The target is Orf10 from Enterobacterales.

Target sequence: MKDGVYHVAFTSNRGSVGEGILVLCCGLVNGGDIGFVYQGKLARPEMTLRITRYYDGIPSVLGIENDYELELLMQYSNETEGKYMLHGYVREYPELTIDACASFLMPMLKSDQV
Starting binder sequence: SKDPDELLNADDVREELKKVLPDYPKKKVEELGEMLADALFEEDKNAKVTRADFLRIARILKHLYPQ

In silico complex, binder last:
């Protein structure tokens, strides 16, 4: 999974959906959506994320009020198309599961391009 | 199974997965083994995983894909 900016779409086992942006850089993952910040790491096949609320007006896709951690496992990868499927669970509430589809959008901005 | 630093390749991962999923249907173990081997090694065919990391990943996999 190459460094870059990704679109992510996700669904929970409670039927809720959401989407956001991930930035992968040197095994680190940063990103967010309209209510949450994502911070973590990618160590293939595992991705771990801490999800932190920054805006109280947005309900969680998972129905969780507190900050939480996701344990994700890469289920499918297509390096040529830049598409990945991850399946995981919430550490604090292991019965809550999530499916995420990540799609490559663009490479990292490099210092020699600015 | 004793040395946490032992390095495993794709064939080792497929074989070891059978041992940690003894009660799963054979077809399901084979499907999970191919999924995990692809996830681990598709980007770098010469990659290795430690036994310790494999066992941690297998615990996650058992939770996500119950019998």
């Amino acid at each position: 999974m190459k460094d870059g900016v990704y679109h992510v779409a996700f669904t929970s086992n409670r039927g809720s959906v959401g989407e956001g942006i991930l930035v992968l850089c040197c095994g680190l993952v940063n990103g967010g959506d309209i209510g949450f910040v994502y911070q973590g790491k990618l160590a293939r096949p595992e991705m771990t994320l801490r999800i932190t609320r920054y805006y109280d007006g947005i309900p969680s896709v998972l129905g969780i009020e507190n900050d939480y951690e996701l344990e994700l496992l890469m289920q499918y990868s297509n390096e040529t198309e830049g598409k990945y499927m991850l399946h995981g669970y919430v550490r604090e509430y292991p019965e809550l599961t999530i499916d995420a589809c990540a799609s490559f959008l663009m490479p990292m901005l490099k210092s020699d391009q600015v | 199974s004793k040395d946490p630093d032992e390095l495993l390749n794709a064939d080792d991962v497929r074989e070891e997965l059978k041992k940690v999923l003894p009660d799963y249907p054979k077809k399901k173990v084979e499907e999970l083994g191919e999924m995990l081997a692809d996830a681990l090694f598709e980007e770098d065919k010469n990659a290795k995983v430690t036994r310790a990391d494999f066992l941690r990943i297998a615990r996650i996999l058992k939770h996500l894909y119950p019998q």

Every structure and every outcome described here is computed by a structure prediction model; none of the binding has been measured in an assay.

The first design carries two substitutions in the binder, D38K on helix 2 and I60M on helix 3. Its predicted binding is stronger than that of the starting design. D38 makes only slight contact with the target's R44 and S77, whereas K38 forms a hydrogen bond to the backbone of S77. I60 sits loosely near the target's E46, E71 and Y89, and M60 lies firmly against E46 and E71. The binder's neighboring I57 also gains contact with E46. Both new side chains are longer than the old ones, which probably helps them reach the target, but the pair is tested together and the gain cannot be divided. Both substitutions are carried forward in the current lead.

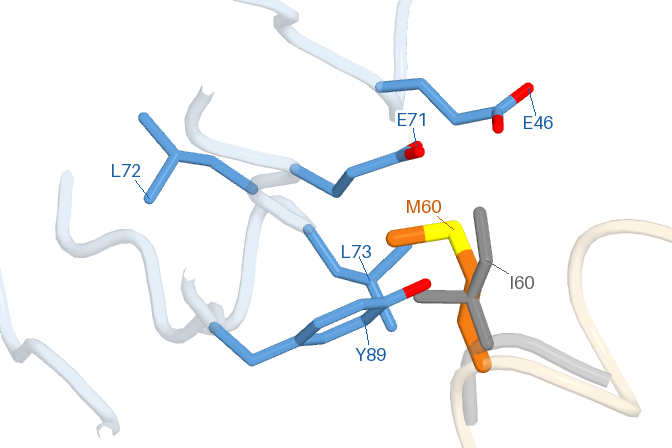
Close-up of I60M, with the old side chain in gray, the new one in orange and the target's E46, E71, L72, L73 and Y89 in blue. Throughout, dashed lines are the polar contacts of just the one model drawn; the text follows the consensus of the predictions, so the two can differ.

The next design makes one substitution on helix 3 of the binder, L64W. It is predicted to bind much worse than the current lead. L64 nestles among the target's L73, H87, G88 and Y89, a mostly nonpolar patch that suits leucine. With W64 the model no longer settles on a reliable placement of the binder, so no new contacts can be read. The likely reason is size: tryptophan is far bulkier than leucine and may not fit where L64 sits. The lead keeps L64.

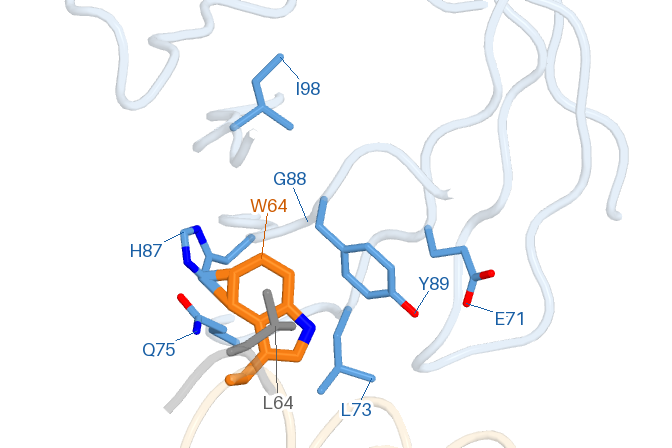
Close-up of L64W, with the target's E71, L73, Q75, H87, G88, Y89 and I98 drawn.

Two substitutions come together in the following design: L40G on helix 2 and Y65M in the loop after helix 3. The pair is expected to hurt binding badly. In the current lead, L40 rests against the target's P45, while Y65 hydrogen-bonds to Q75 and lies against H87. The variant has no dependable predicted placement, so its own contacts are unknown. Glycine has no side chain to cover P45, and methionine cannot replace tyrosine's hydrogen bond, so either change could plausibly contribute. This design does not show which one matters more. Neither is kept.

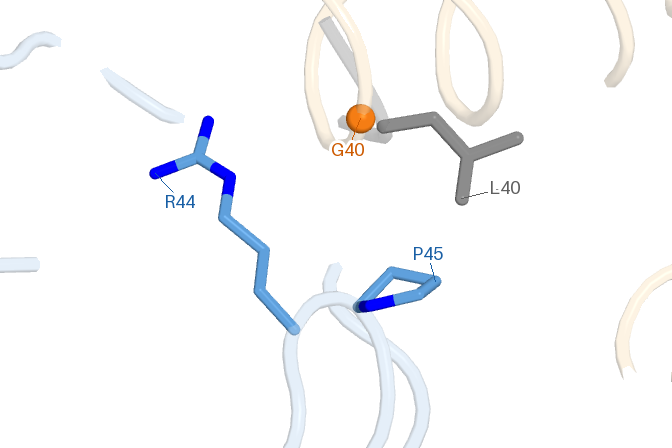
Close-up of L40G, with the variant laid onto the earlier design's pose and the target's R44 and P45 drawn.

Another double change follows, with M35L on helix 2 and Y65P in the loop. This design comes out far behind the current lead in the prediction. M35 lies against the target's Q75, and Y65 both hydrogen-bonds to Q75 and touches H87, so the two binder residues share a neighbor. Once they are replaced, the model again gives no trustworthy arrangement of the complex. Proline lacks tyrosine's ring and hydroxyl, so losing the Y65 contacts is one possible cause, but the design leaves the two effects tangled. The lead retains M35 and Y65.

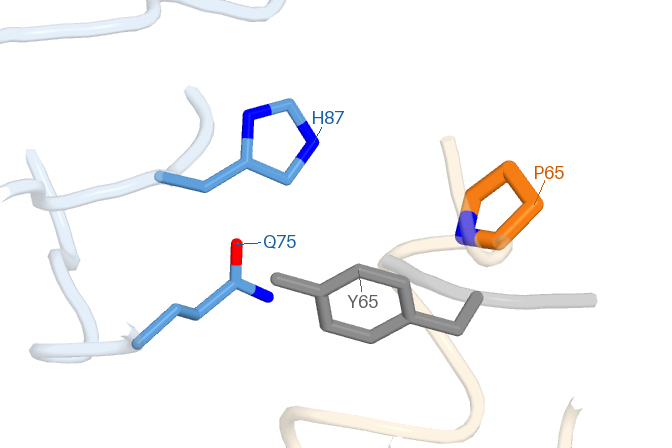
Close-up of Y65P, with the target's Q75 and H87 drawn.

L40F, on helix 2, is the only substitution in the next design. It is predicted to be harmless, leaving binding about level with the current lead. F40 rests against the target's P45 just as L40 does. Around it, the binder's A39 gains contact with P45, while L61 gives up its contact with the target's L73. Both leucine and phenylalanine are nonpolar, which may be why proline accepts either. Since there is no clear gain, the lead stays with L40.

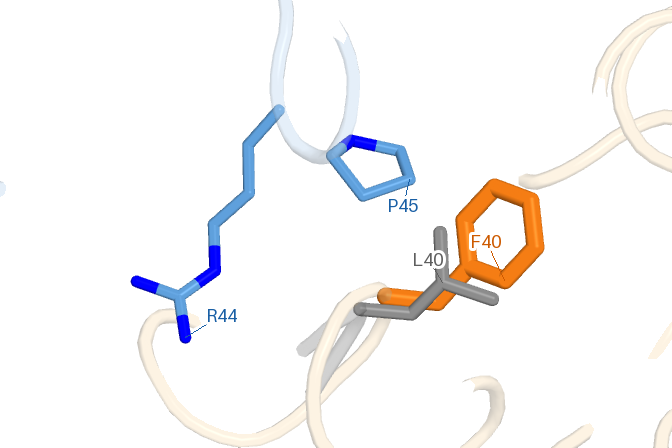
Close-up of L40F, with the target's R44 and P45 drawn.

The design after that replaces a small residue on helix 2 with a very large one, A39W. Predicted binding is much weaker. A39 uses its backbone to hydrogen-bond to the target's R44 and touches M74. W39 keeps that backbone bond, reaches P45, M74 and Q75, and adds side-chain hydrogen bonds to the backbone of M74 and Q75. Elsewhere, the binder's E42 gains contact with R44, but K38 loses its hydrogen bond to S77 and Y65 loses H87. The local contact list is longer, so it does not explain the result by itself; one inference is that the bulk of tryptophan disturbs its surroundings. A39 remains in the lead.

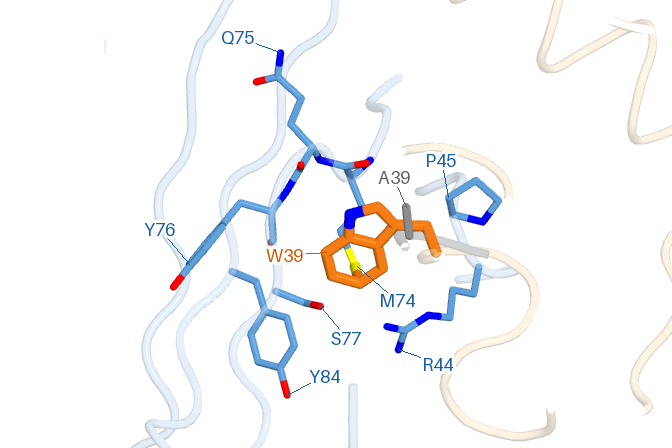
Close-up of A39W, with the target's R44, P45, M74, Q75, Y76, S77 and Y84 drawn.

E42M is tried next, in the loop that follows helix 2. The substitution is expected to hurt. In the current lead, E42 hydrogen-bonds to the target's S77 and lies against E79. M42 has only faint contact with R44 and S77, and the binder's K38 also loses its hydrogen bond to the backbone of S77. Methionine is uncharged and cannot supply the hydrogen bond that glutamate makes, which probably accounts for at least part of the loss. The lead keeps E42.

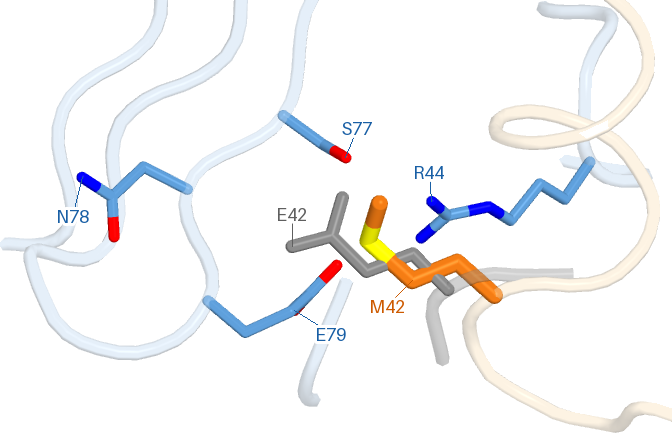
Close-up of E42M, with the target's R44, S77, N78 and E79 drawn.

The next design pairs E34D with L40F, both on helix 2 of the binder. Predicted binding is essentially unchanged from the current lead. Residue 34 has no steady contact with the target as either glutamate or aspartate, and both carry a negative charge. F40 again covers P45, with A39 gaining contact with P45 and L61 losing L73, the same pattern seen with L40F alone. Because that single change was also neutral, E34D appears to add little in either direction, as expected of a residue away from the interface. Neither substitution is adopted.

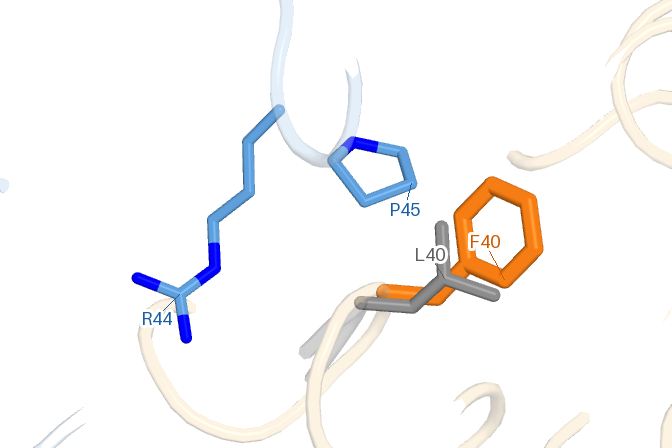
Close-up of L40F in the design that also carries E34D, with the target's R44 and P45 drawn.

At position 35 on helix 2, the substitution is now M35Q. This design is predicted to bind worse than the current lead. M35 lies against the target's Q75, but Q35 makes only marginal contact with it. The binder's I57 gains contact with L73, which evidently does not make up the difference. Glutamine could in principle hydrogen-bond to another glutamine, yet no such bond appears, so the likely cost is the lost nonpolar contact from methionine. M35 stays in the lead.

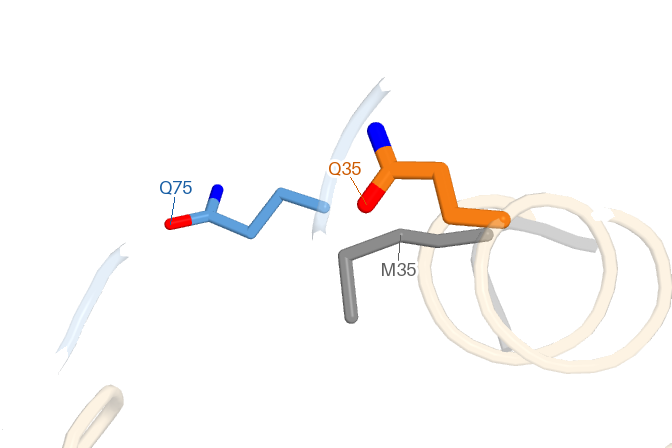
Close-up of M35Q, with the target's Q75 drawn.

A far smaller change at position 39, A39S, makes up the following design. It comes out behind the current lead in the prediction. The backbone hydrogen bond from residue 39 to the target's R44 survives, and the serine side chain adds one to the backbone of M74. What disappears is alanine's nonpolar contact with M74. A plausible reading is that the new bond does not repay the cost of placing a polar hydroxyl there. Alanine is retained, and the position has now disfavored both a bulky residue and a small polar one.

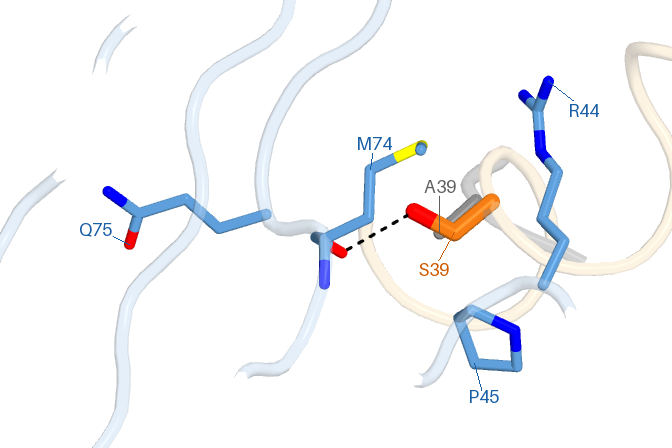
Close-up of A39S, with the target's R44, P45, M74 and Q75 drawn.

The next design tests M35L by itself. The substitution is predicted to be strongly harmful. L35 still lies against the target's Q75, as M35 does, and no other contact is seen to change. The contacts therefore do not explain the size of the drop. Leucine is nonpolar like methionine but shorter and branched, so a difference in shape is possible, though unproven. The result also shows that M35L alone is enough to cause a large predicted loss, so the failure of the earlier pair with Y65P cannot be pinned on the proline. M35 remains.

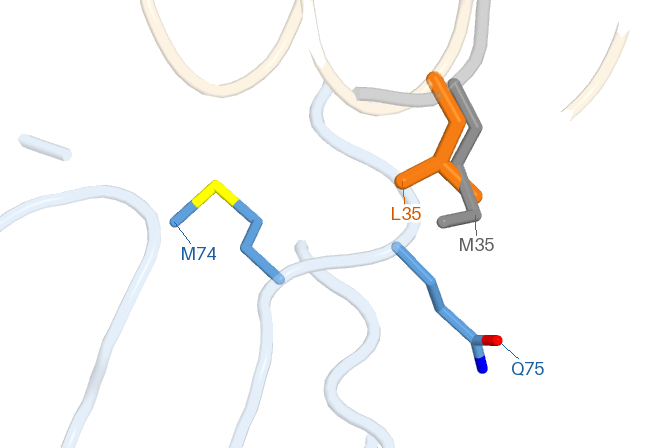
Close-up of M35L, with the target's M74 and Q75 drawn.

On helix 3, H63K is the single substitution in the design that follows. Predicted binding holds about level with the current lead. H63 lies against the target's Y89 and P94 and hydrogen-bonds to the backbone of P94. K63 keeps the contact with Y89 but loses both interactions with P94. As the outcome barely moves, the P94 contacts probably contribute little overall, or are offset by something the contacts do not show. The lead keeps H63, although lysine looks tolerable.

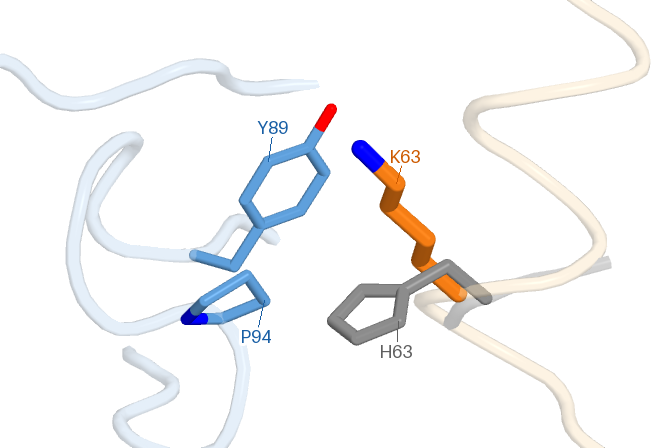
Close-up of H63K, with the target's Y89 and P94 drawn.

L61V trims a side chain on helix 3. The substitution is expected to help, and the design comes out ahead of the current lead. L61 lies against the target's L73, while V61 only grazes it. In exchange, the binder's L36 comes into contact with L73 and M60 with L72. The smaller valine may make room for these neighbors, so that nonpolar contact is redistributed rather than lost. V61 is carried forward in the new lead.

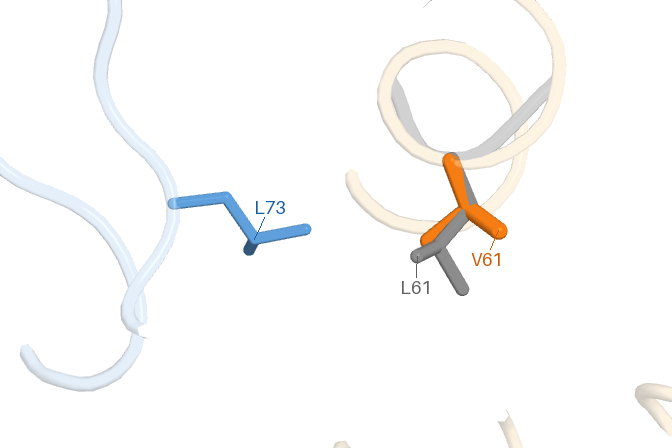
Close-up of L61V, with the target's L73 drawn.

The next design exchanges one positively charged residue for another on helix 3, R56K. It is predicted to bind about as well as the current lead. R56 forms a salt bridge with the target's E46, and K56 forms one too. Two nearby contacts fade, I57 with E46 and M60 with L72, without a clear penalty. The retained positive charge opposite a glutamate is the likeliest reason the change is tolerated. The lead stays with R56.

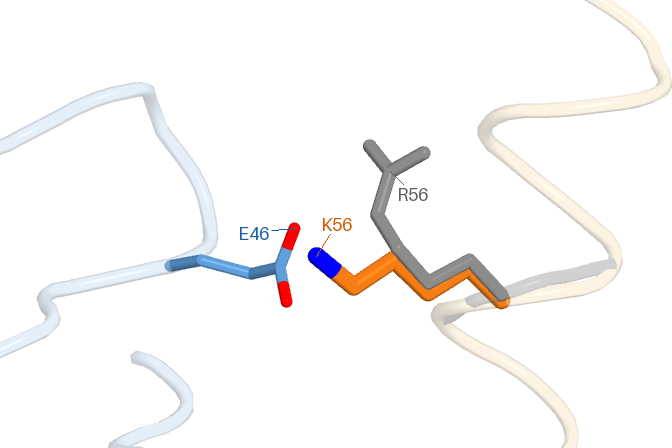
Close-up of R56K, with the target's E46 drawn.

Position 40 on helix 2 is changed again, this time by L40Y. Predicted binding is stronger than that of the current lead. Y40 rests against the target's P45, as L40 does, and the only other recorded change is that M60 loses contact with L72. The contacts do not account for the gain. Tyrosine combines an aromatic ring with a polar hydroxyl, which may suit a partly exposed spot better than a purely nonpolar side chain, but no new hydrogen bond is seen. The comparison with phenylalanine is also indirect, because L40F was tried before L61V was in place. Y40 is carried forward.

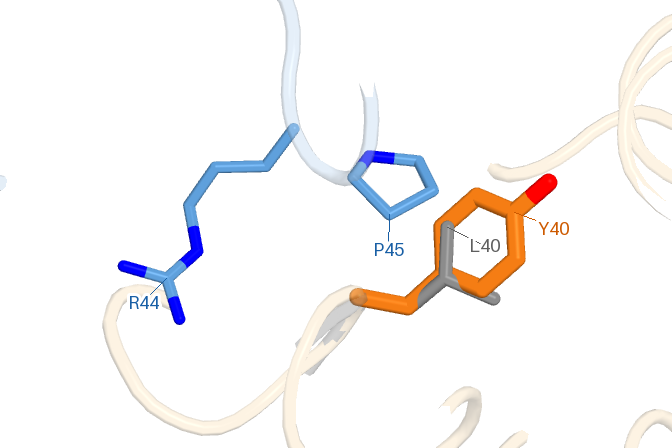
Close-up of L40Y, with the target's R44 and P45 drawn.

E6A, in a loop near the start of the binder, is the substitution in the next design. It is predicted to be neutral. Neither E6 nor A6 has any steady contact with the target, so removing the negative charge there has no visible effect on the interface. The lead keeps E6.

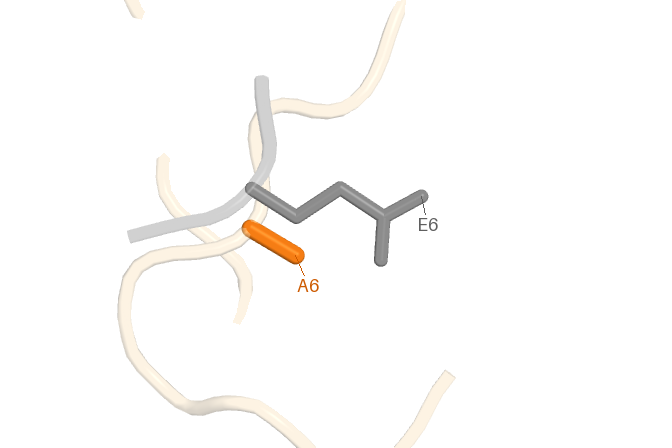
Close-up of E6A, where no target residue is close enough to be drawn.

The best design overall is therefore the one carrying D38K, I60M, L61V and L40Y, and its predicted binding is much stronger than that of the starting design.

Final binder sequence: SKDPDELLNADDVREELKKVLPDYPKKKVEELGEMLAKAYFEEDKNAKVTRADFLRIARMVKHLYPQ

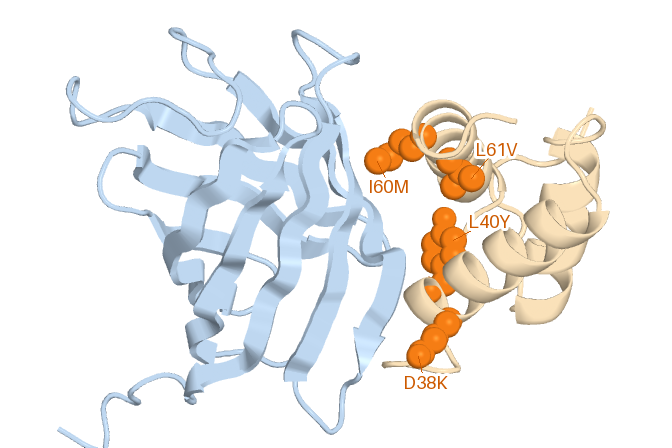
The whole final complex, with the target in pale blue, the binder in pale orange and the side chains that differ from the start as orange spheres.

Taken together, the predictions favor a binder that meets a nonpolar patch on this target and answers the charged and polar residues around it. At position 64, leucine suits the space among L73, H87, G88 and Y89, and tryptophan should be avoided. Position 40 wants a side chain that covers P45: leucine and phenylalanine serve about equally, tyrosine is favored, and glycine is suspect, though it was tried only alongside Y65M. Position 39 favors alanine, with both tryptophan and serine predicted to cost binding. Position 35 favors methionine over glutamine and, more strongly, over leucine, for reasons the contacts only partly reveal. Valine is preferred to leucine at position 61, where neighboring residues take over the contact with L73.

Among the charged positions, 56 needs a positive side chain facing E46, and arginine or lysine will do. Position 42 favors glutamate, which hydrogen-bonds to S77 and, in the final design, also forms a salt bridge with R44. Lysine at 38 and methionine at 60 are favored as a pair, with their separate shares unknown. Tyrosine at 65 is best kept for its contacts with Q75 and H87, but it was never changed alone, so its importance is likely rather than shown. Position 63 accepts histidine or lysine, and positions 6 and 34, away from the target, offer little to gain from the changes tried.